# An antibody Fv against a coiled coil domain-containing protein from Methanotrichaceae

The surface covered by the binder was a helical face of the target, a coiled coil domain-containing protein from Methanotrichaceae. Acidic side chains lay there among lysines and glutamines, with few hydrophobic residues between them. All structures and outcomes described here came from computational prediction, and none was measured.

Target sequence: MKKNEKGQVEKESFIEETKAKMDEWSAELDKLKSKAERAEGDVKYRYKEQIEMLQDKQKIAQETLAELQKVSDESWTDFKEGMHSTLTDIKKAMEDAKSKLK

Starting Fv, numbered sequentially along each chain: VH: QVHLVQSGAEVKKPGASVKVSCKASGYTFTDDFIHWVRQAPGQRLEWMGWIFLKSSNTRYSQKFQDRVTITRDTSASTAYMELSSLRSEDTAVYYCALETFNPSLPGSDIWGQGTMVTVSS VL: DIVMTQSPDSLAVSLGERATINCKSSQNLLHYILKINRLAWYQQKPGQPPKLLFYWASVRASGVPDRFSGSGSGTDFTLTISSLQAEDVAVYYCHQSLDSPETFGGGTKVEIK

Structure prediction before any mutation:
Amino acid sequence: MKKNEKGQVEKESFIEETKAKMDEWSAELDKLKSKAERAEGDVKYRYKEQIEMLQDKQKIAQETLAELQKVSDESWTDFKEGMHSTLTDIKKAMEDAKSKLK
Amino acid sequence: QVHLVQSGAEVKKPGASVKVSCKASGYTFTDDFIHWVRQAPGQRLEWMGWIFLKSSNTRYSQKFQDRVTITRDTSASTAYMELSSLRSEDTAVYYCALETFNPSLPGSDIWGQGTMVTVSS
Amino acid sequence: DIVMTQSPDSLAVSLGERATINCKSSQNLLHYILKINRLAWYQQKPGQPPKLLFYWASVRASGVPDRFSGSGSGTDFTLTISSLQAEDVAVYYCHQSLDSPETFGGGTKVEIK
């Protein structure tokens, strides 16, 4: 198997796994939006603030994934690390939001 | 080819609402964003917000957040922008623009033709 | 809000000569994770929607002629037309997408001298 072909398969597998993770987080964000619609007072503002932050991070993740798809197989591992950092940031933000919102 | 086709020009009175449609054709975009941007006569472009087409998650400019609603109909490949409590200063051309992550369209720039909304007494 | 300041407001250039448009942002536009500048350039002709010329400050959009170039980093950005053609008469806008709300510069009108 050629080196470029193996690298292309690893990149495509990582992209597909990342898309699945982003779908999971989009579903979690929808749950937070539903809770925010039922919340009142200061809690509702905290929900809205957390939701907006998560929406911004979601957009960054989509942009990162799109650029990962554009880079060469030879340089994609640098973008892979950027993507891991982005996904970690989203995970931490989601966990923090859930802990702050009862 | 990807095209965004917007609904036609509108004339409204102050206090009314307007809903502008933006239909995407030629390609299906599930992981893409539609932005809404307006331009008053002789003025700079002004960003209003975006919608993520896959989930309908939205982000609005704080300036418009109380008056703008951006929605989409996935089955019709159409996004909508509704602006309520219209004022004369809302007179502008309203554009939708597609931010696509399709690798077959690198560096592509896709804007609707614009919808003139005139608010007058 | 990130303020985008363009200079000059208008520019008259002879056919075949160089046009230079500057854009300054009130904040650094370099994305801390992606290591890219969240800056775009648009061309707009009367009665038309904007047309993307460059994104990430210097990456050429599809179909943009080689005489256009984008450069700069951080807070200072430049759009250059190396040899002005008649069809380049337009208003040019810079745009930041680093932070919400996304914002545009005031525009630079380019005319034939």

In the starting model, VH Phe33, Trp50, Phe52 and Phe101 lay along the target from Gln55 to Ala66, flanked by salt bridges. The VL loops covered target Ile60 to Glu67 and reached Gly82 and Asp89. Each design was compared with the current lead, initially this starting Fv.

## 1. Arginine in place of VH Lys54

Arginine in place of Lys54, in CDR-H2, lowered the predicted affinity. The lysine had formed a salt bridge with target Asp23, whereas the variant could not be placed reliably on the target. Since the charge was preserved, the bulkier guanidinium group may have fitted the site less well.

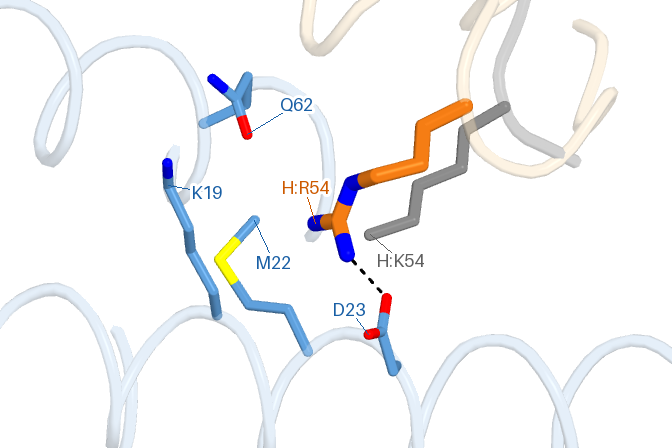
Arginine (orange) in place of VH Lys54 (gray), with target Lys19, Met22, Asp23 and Gln62 in blue. In every panel, a dashed line is a polar contact in that particular model; the text goes by what most predictions agree on, which may be fewer bonds.

## 2. Tyrosine in place of VH Arg59

Tyrosine in place of Arg59, also in CDR-H2, was computed to be unfavorable. Arginine had rested against target Glu52 and paired with the carboxylates of Glu52 and Asp56. No dependable model of the new complex emerged, plausibly because a neutral ring could not balance this acidic patch.

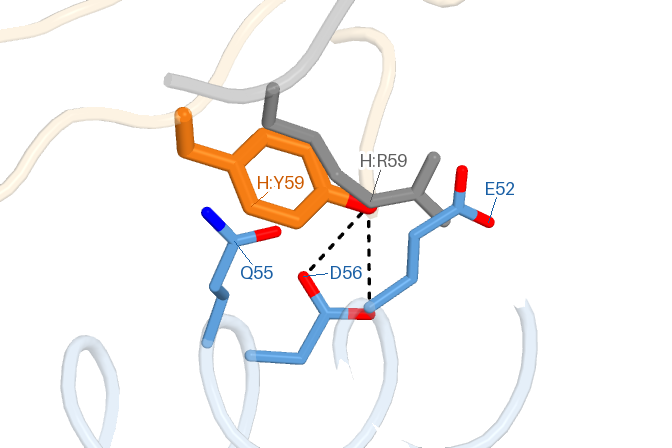
Tyrosine in place of VH Arg59, beside target Glu52, Gln55 and Asp56.

## 3. Leucine in place of VH Arg59

With leucine in place of Arg59, predicted affinity was lower. The binding geometry became uncertain. Leucine could imitate the hydrocarbon stem of arginine, but it offered target Glu52 and Asp56 neither charge nor hydrogen bonds.

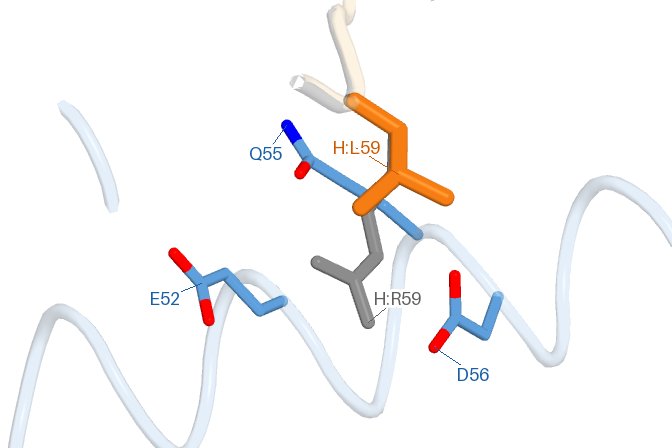
Leucine in place of VH Arg59, laid onto the earlier design's pose near target Glu52, Gln55 and Asp56.

## 4. Aspartate in place of VH Lys54

Aspartate in place of Lys54 was computed to be unfavorable. It put a negative charge where lysine had paired with target Asp23, and no trustworthy arrangement was found. Repulsion was a possible cause, although the arginine result suggested that lysine's shape mattered as well as its charge.

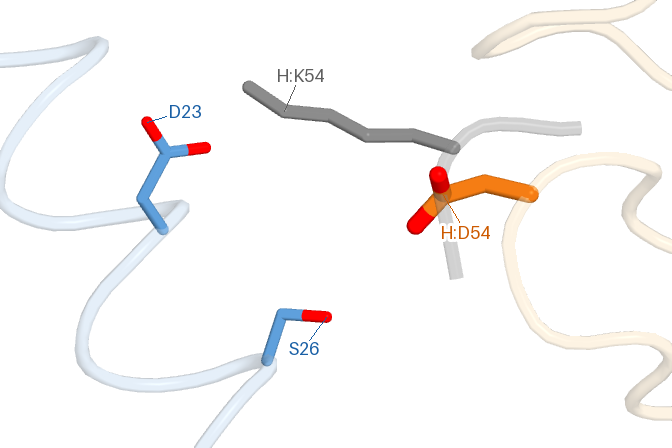
Aspartate in place of VH Lys54, with target Asp23 and Ser26.

## 5. Lysine in place of VH Ser55

Predicted affinity fell with lysine in place of Ser55. This CDR-H2 serine had only grazed target Ser26 and Asp30. A lysine might in principle have paired with Asp30, but the complex could not be modelled with confidence, perhaps because the long side chain crowded the loop.

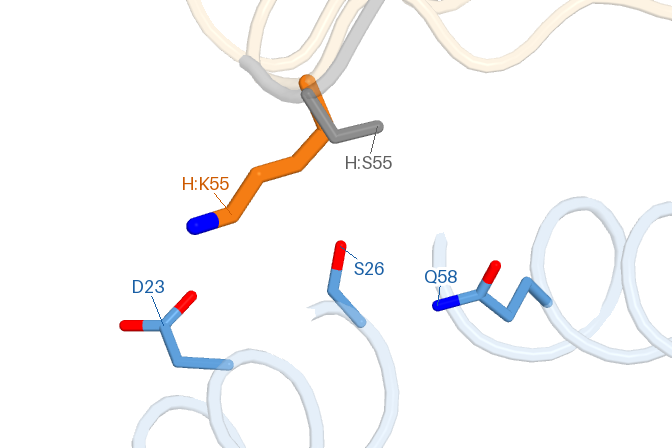
Lysine in place of VH Ser55, near target Asp23, Ser26 and Gln58.

## 6. Asparagine in place of VH Arg59

Asparagine in place of Arg59 gave a lower predicted affinity. Its amide was polar, but short and uncharged, and the binder's placement was again unresolved. Together with tyrosine and leucine, it suggested that target Glu52 and Asp56 called for a long, positively charged partner.

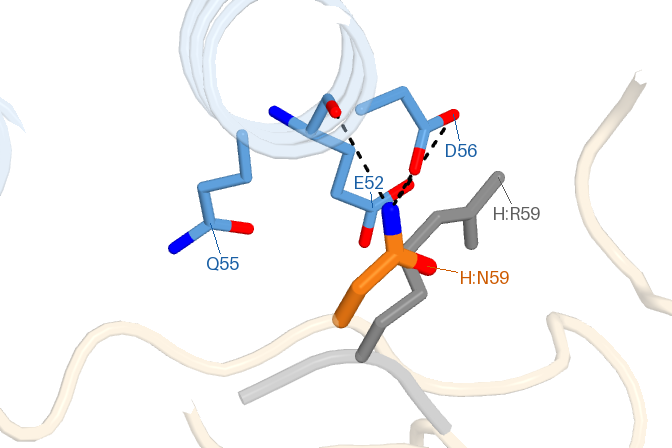
Asparagine in place of VH Arg59, alongside target Glu52, Gln55 and Asp56.

## 7. Leucine in place of VL Trp56

Leucine in place of Trp56, in CDR-L2, was computed to be unfavorable. The indole had lain against target Glu67, and the smaller leucine probably could not supply the same broad surface, though its model was too uncertain to show this. The starting Fv remained the current lead.

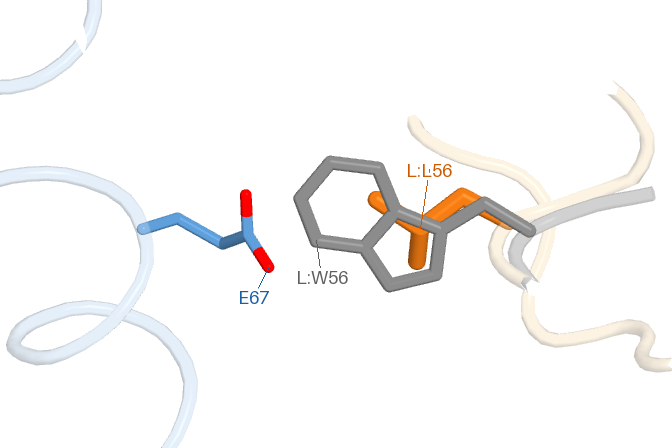
Leucine in place of VL Trp56, next to target Glu67.

## 8. Tyrosine in place of VH Phe33

Tyrosine in place of Phe33, in CDR-H1, raised the predicted affinity greatly, and this design became the current lead. Both rings packed against target Lys59 and Gln62. Elsewhere, VH Asn57 lost contact with target Leu29, and VH Gln65 lost its hydrogen bond to target Glu52. The hydroxyl may have suited the polar surroundings, but it showed no new hydrogen bond, and the contacts did not explain so large a gain.

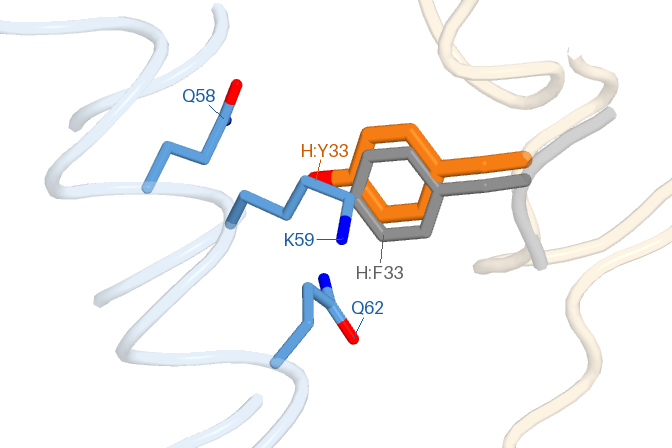
Tyrosine in place of VH Phe33, with target Gln58, Lys59 and Gln62.

## 9. Isoleucine in place of VH Thr100

Isoleucine in place of Thr100, in CDR-H3, was computed to be favorable and was carried forward with Tyr33. Neither residue touched the target consistently. However, VH Pro103 now met target Gln69, and the framework residue VL Tyr55 gained hydrogen bonds to target Glu67 and Lys70. The more hydrophobic side chain may therefore have acted indirectly, by settling CDR-H3 and its neighbors.

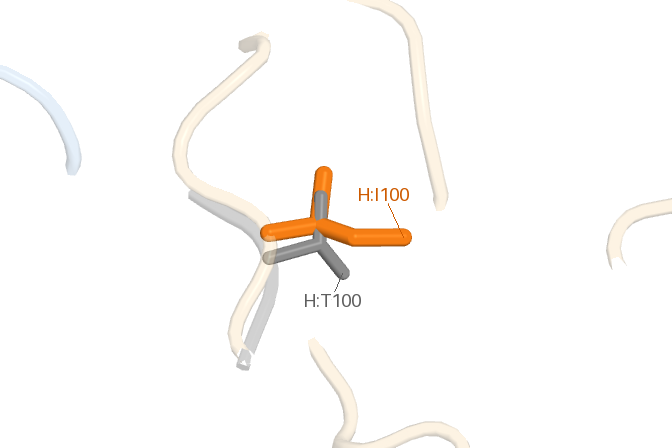
Isoleucine in place of VH Thr100, with no target residue close enough to be drawn.

## 10. Leucine in place of VH Phe101

Predicted affinity was higher with leucine in place of Phe101, and the change joined the current lead. Leucine kept the ring's contacts with target Gln62, Glu63 and Ala66, while nearby VH Glu99 came to rest against Glu63. Packing was lost between VH Asn57 and target Gln55, and between VL Leu34 and target Ile60. The smaller side chain possibly let CDR-H3 sit more snugly on the helix.

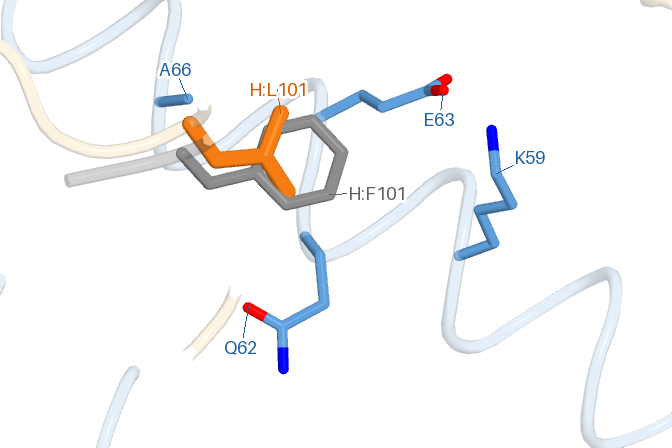
Leucine in place of VH Phe101, among target Lys59, Gln62, Glu63 and Ala66.

## 11. Leucine in place of VL Val59

Leucine in place of Val59, in CDR-L2, left the predicted affinity essentially unchanged and was not kept. Either side chain merely brushed target Glu67, although VL Trp56 lost contact with target Phe79 in the variant. An extra methylene at this margin apparently had little to engage.

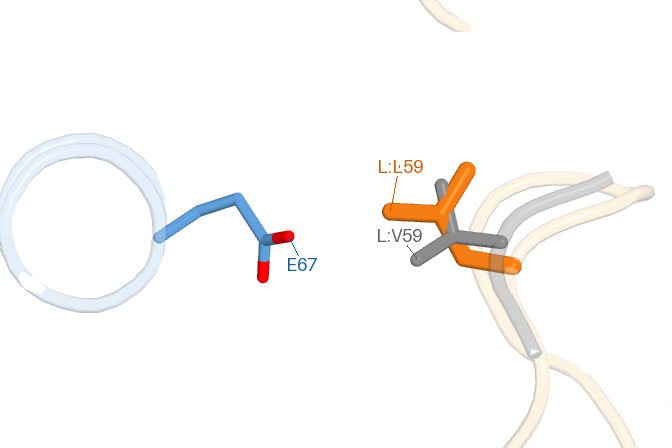
Leucine in place of VL Val59, near target Glu67.

## 12. Glutamine in place of VL Ile33

Glutamine in place of Ile33, in CDR-L1, was computed to be roughly neutral, so the current lead stood. Isoleucine had packed against target Ser85 and Asp89. Glutamine still touched Ser85 and hydrogen-bonded to it, including its backbone, as well as to Thr86 and Asp89. VL Trp56 also reached target Thr64, but VH Asn57 lost its hydrogen bond to target Lys33, and VH Asp31 approached the like-charged target Asp23. The new bonds may have been offset by these shifts, or by the cost of displacing water.

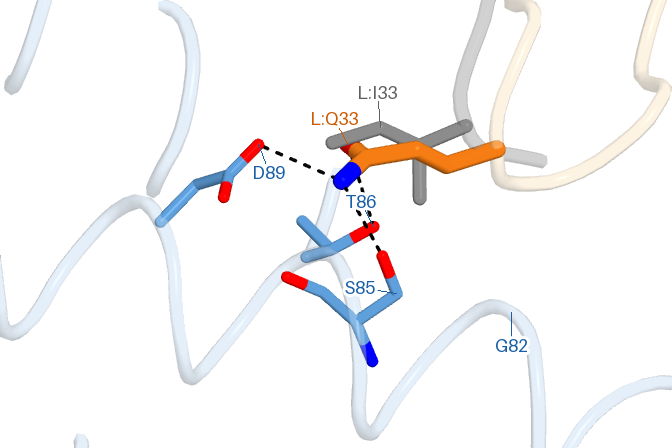
Glutamine in place of VL Ile33, with target Gly82, Ser85, Thr86 and Asp89.

## 13. Lysine in place of VH Pro103

Lysine in place of Pro103, in CDR-H3, reduced the predicted affinity. Proline had sat against target Gln69, whereas lysine only skimmed target Lys70. VH Asn57 gained a hydrogen bond to target Gln58, but VH Glu99, VH Leu101 and VL Ile33 lost their packing against target Glu63, Ala66 and Ser85, respectively. Removing the rigid ring probably loosened the loop, and the neighboring positive charge may have added a penalty.

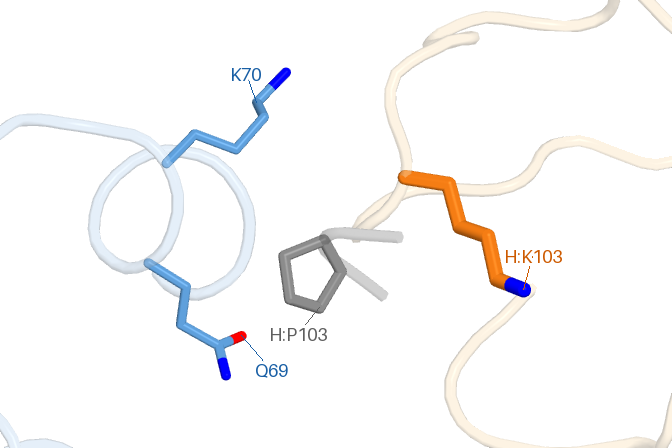
Lysine in place of VH Pro103, beside target Gln69 and Lys70.

## 14. Valine in place of VH Leu101

Valine in place of Leu101 was computed to be unfavorable. It retained target Gln62 and Glu63 but no longer reached Ala66. The site thus seemed to prefer an intermediate size, with leucine spanning a helical turn that valine could not, without the bulk of phenylalanine.

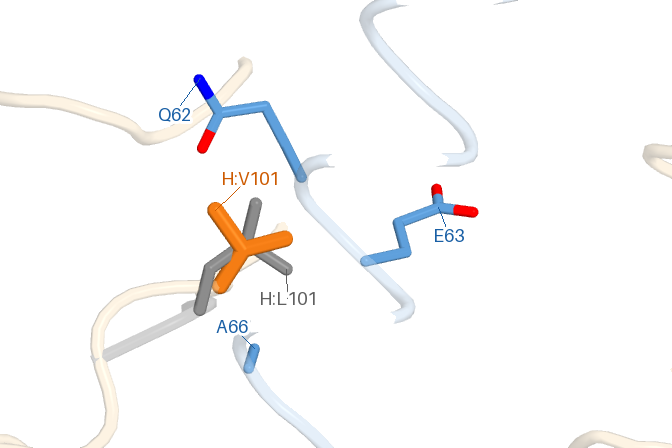
Valine in place of VH Leu101, facing target Gln62, Glu63 and Ala66.

## 15. Glycine in place of VH Ser56

With glycine in place of Ser56, predicted affinity stayed about the same, and serine was retained. Neither residue at this CDR-H2 position made lasting contact with the target, so the hydroxyl appeared dispensable and added flexibility brought no evident benefit.

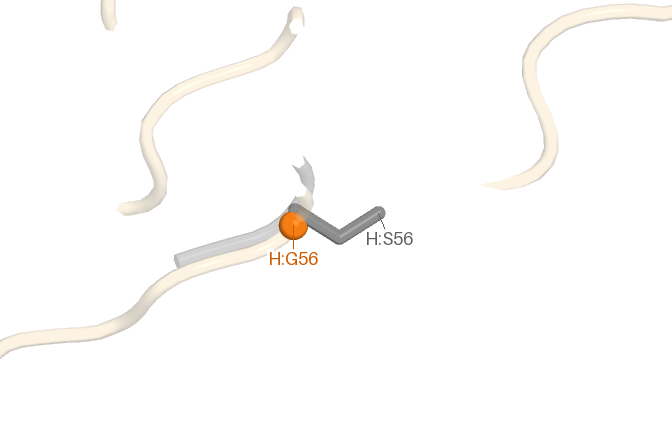
Glycine in place of VH Ser56, with no target residue near enough to appear.

## 16. Glutamate in place of VH Asn57

Glutamate in place of Asn57, in CDR-H2, led to a lower predicted affinity. Asparagine had both touched and hydrogen-bonded to target Lys33. Glutamate still lay against Lys33 but formed no salt bridge, instead packing against and hydrogen-bonding to target Gln55. Its charge may have been unwelcome near target Asp30.

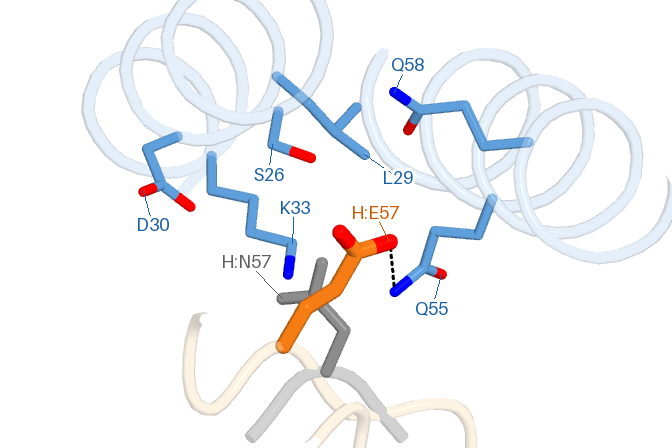
Glutamate in place of VH Asn57, near target Leu29, Asp30, Lys33, Gln55 and Gln58.

## What the predictions favored on this target

The best design overall was design 10, which combined VH Tyr33, Ile100 and Leu101. Its predicted affinity was far higher than that of the starting Fv, although its modelled interface was only moderately confident.

Its sequence: VH: QVHLVQSGAEVKKPGASVKVSCKASGYTFTDDYIHWVRQAPGQRLEWMGWIFLKSSNTRYSQKFQDRVTITRDTSASTAYMELSSLRSEDTAVYYCALEILNPSLPGSDIWGQGTMVTVSS VL: DIVMTQSPDSLAVSLGERATINCKSSQNLLHYILKINRLAWYQQKPGQPPKLLFYWASVRASGVPDRFSGSGSGTDFTLTISSLQAEDVAVYYCHQSLDSPETFGGGTKVEIK

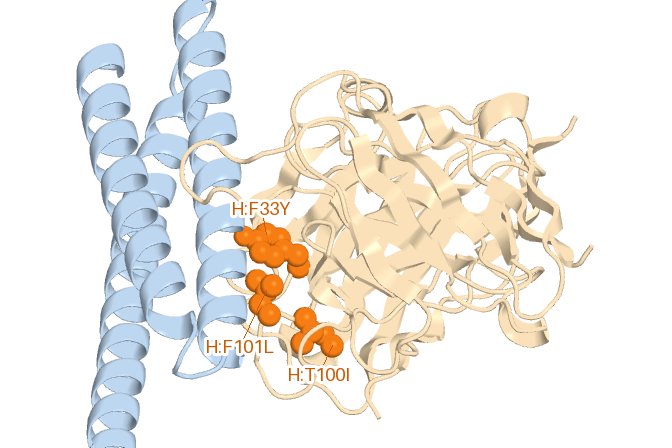
The final complex, with the target in pale blue, the binder in pale orange and the side chains that differ from the start as orange spheres.

At the center of the interface, the predictions favored tyrosine at VH 33 against target Lys59 and Gln62, and leucine at VH 101 across target Gln62, Glu63 and Ala66. Isoleucine at VH 100 and proline at VH 103 appeared to support this arrangement, and the broad ring of VL Trp56 was preferred over target Glu67.

On the acidic flank, they favored lysine at VH 54 for target Asp23 and arginine at VH 59 for target Glu52 and Asp56, with a small serine at VH 55 and a neutral asparagine at VH 57. VH Trp50, VH Phe52, VH Glu99, VL Tyr32, VL Arg38 and VL Tyr55 also engaged the target but were never varied. VH 56, VL 33 and VL 59 tolerated the substitutions tried.

The changes to avoid, by these predictions, were replacing VH Lys54 or Arg59, shrinking VH Leu101 or VL Trp56, and introducing lysine at VH 55 or 103 or glutamate at VH 57.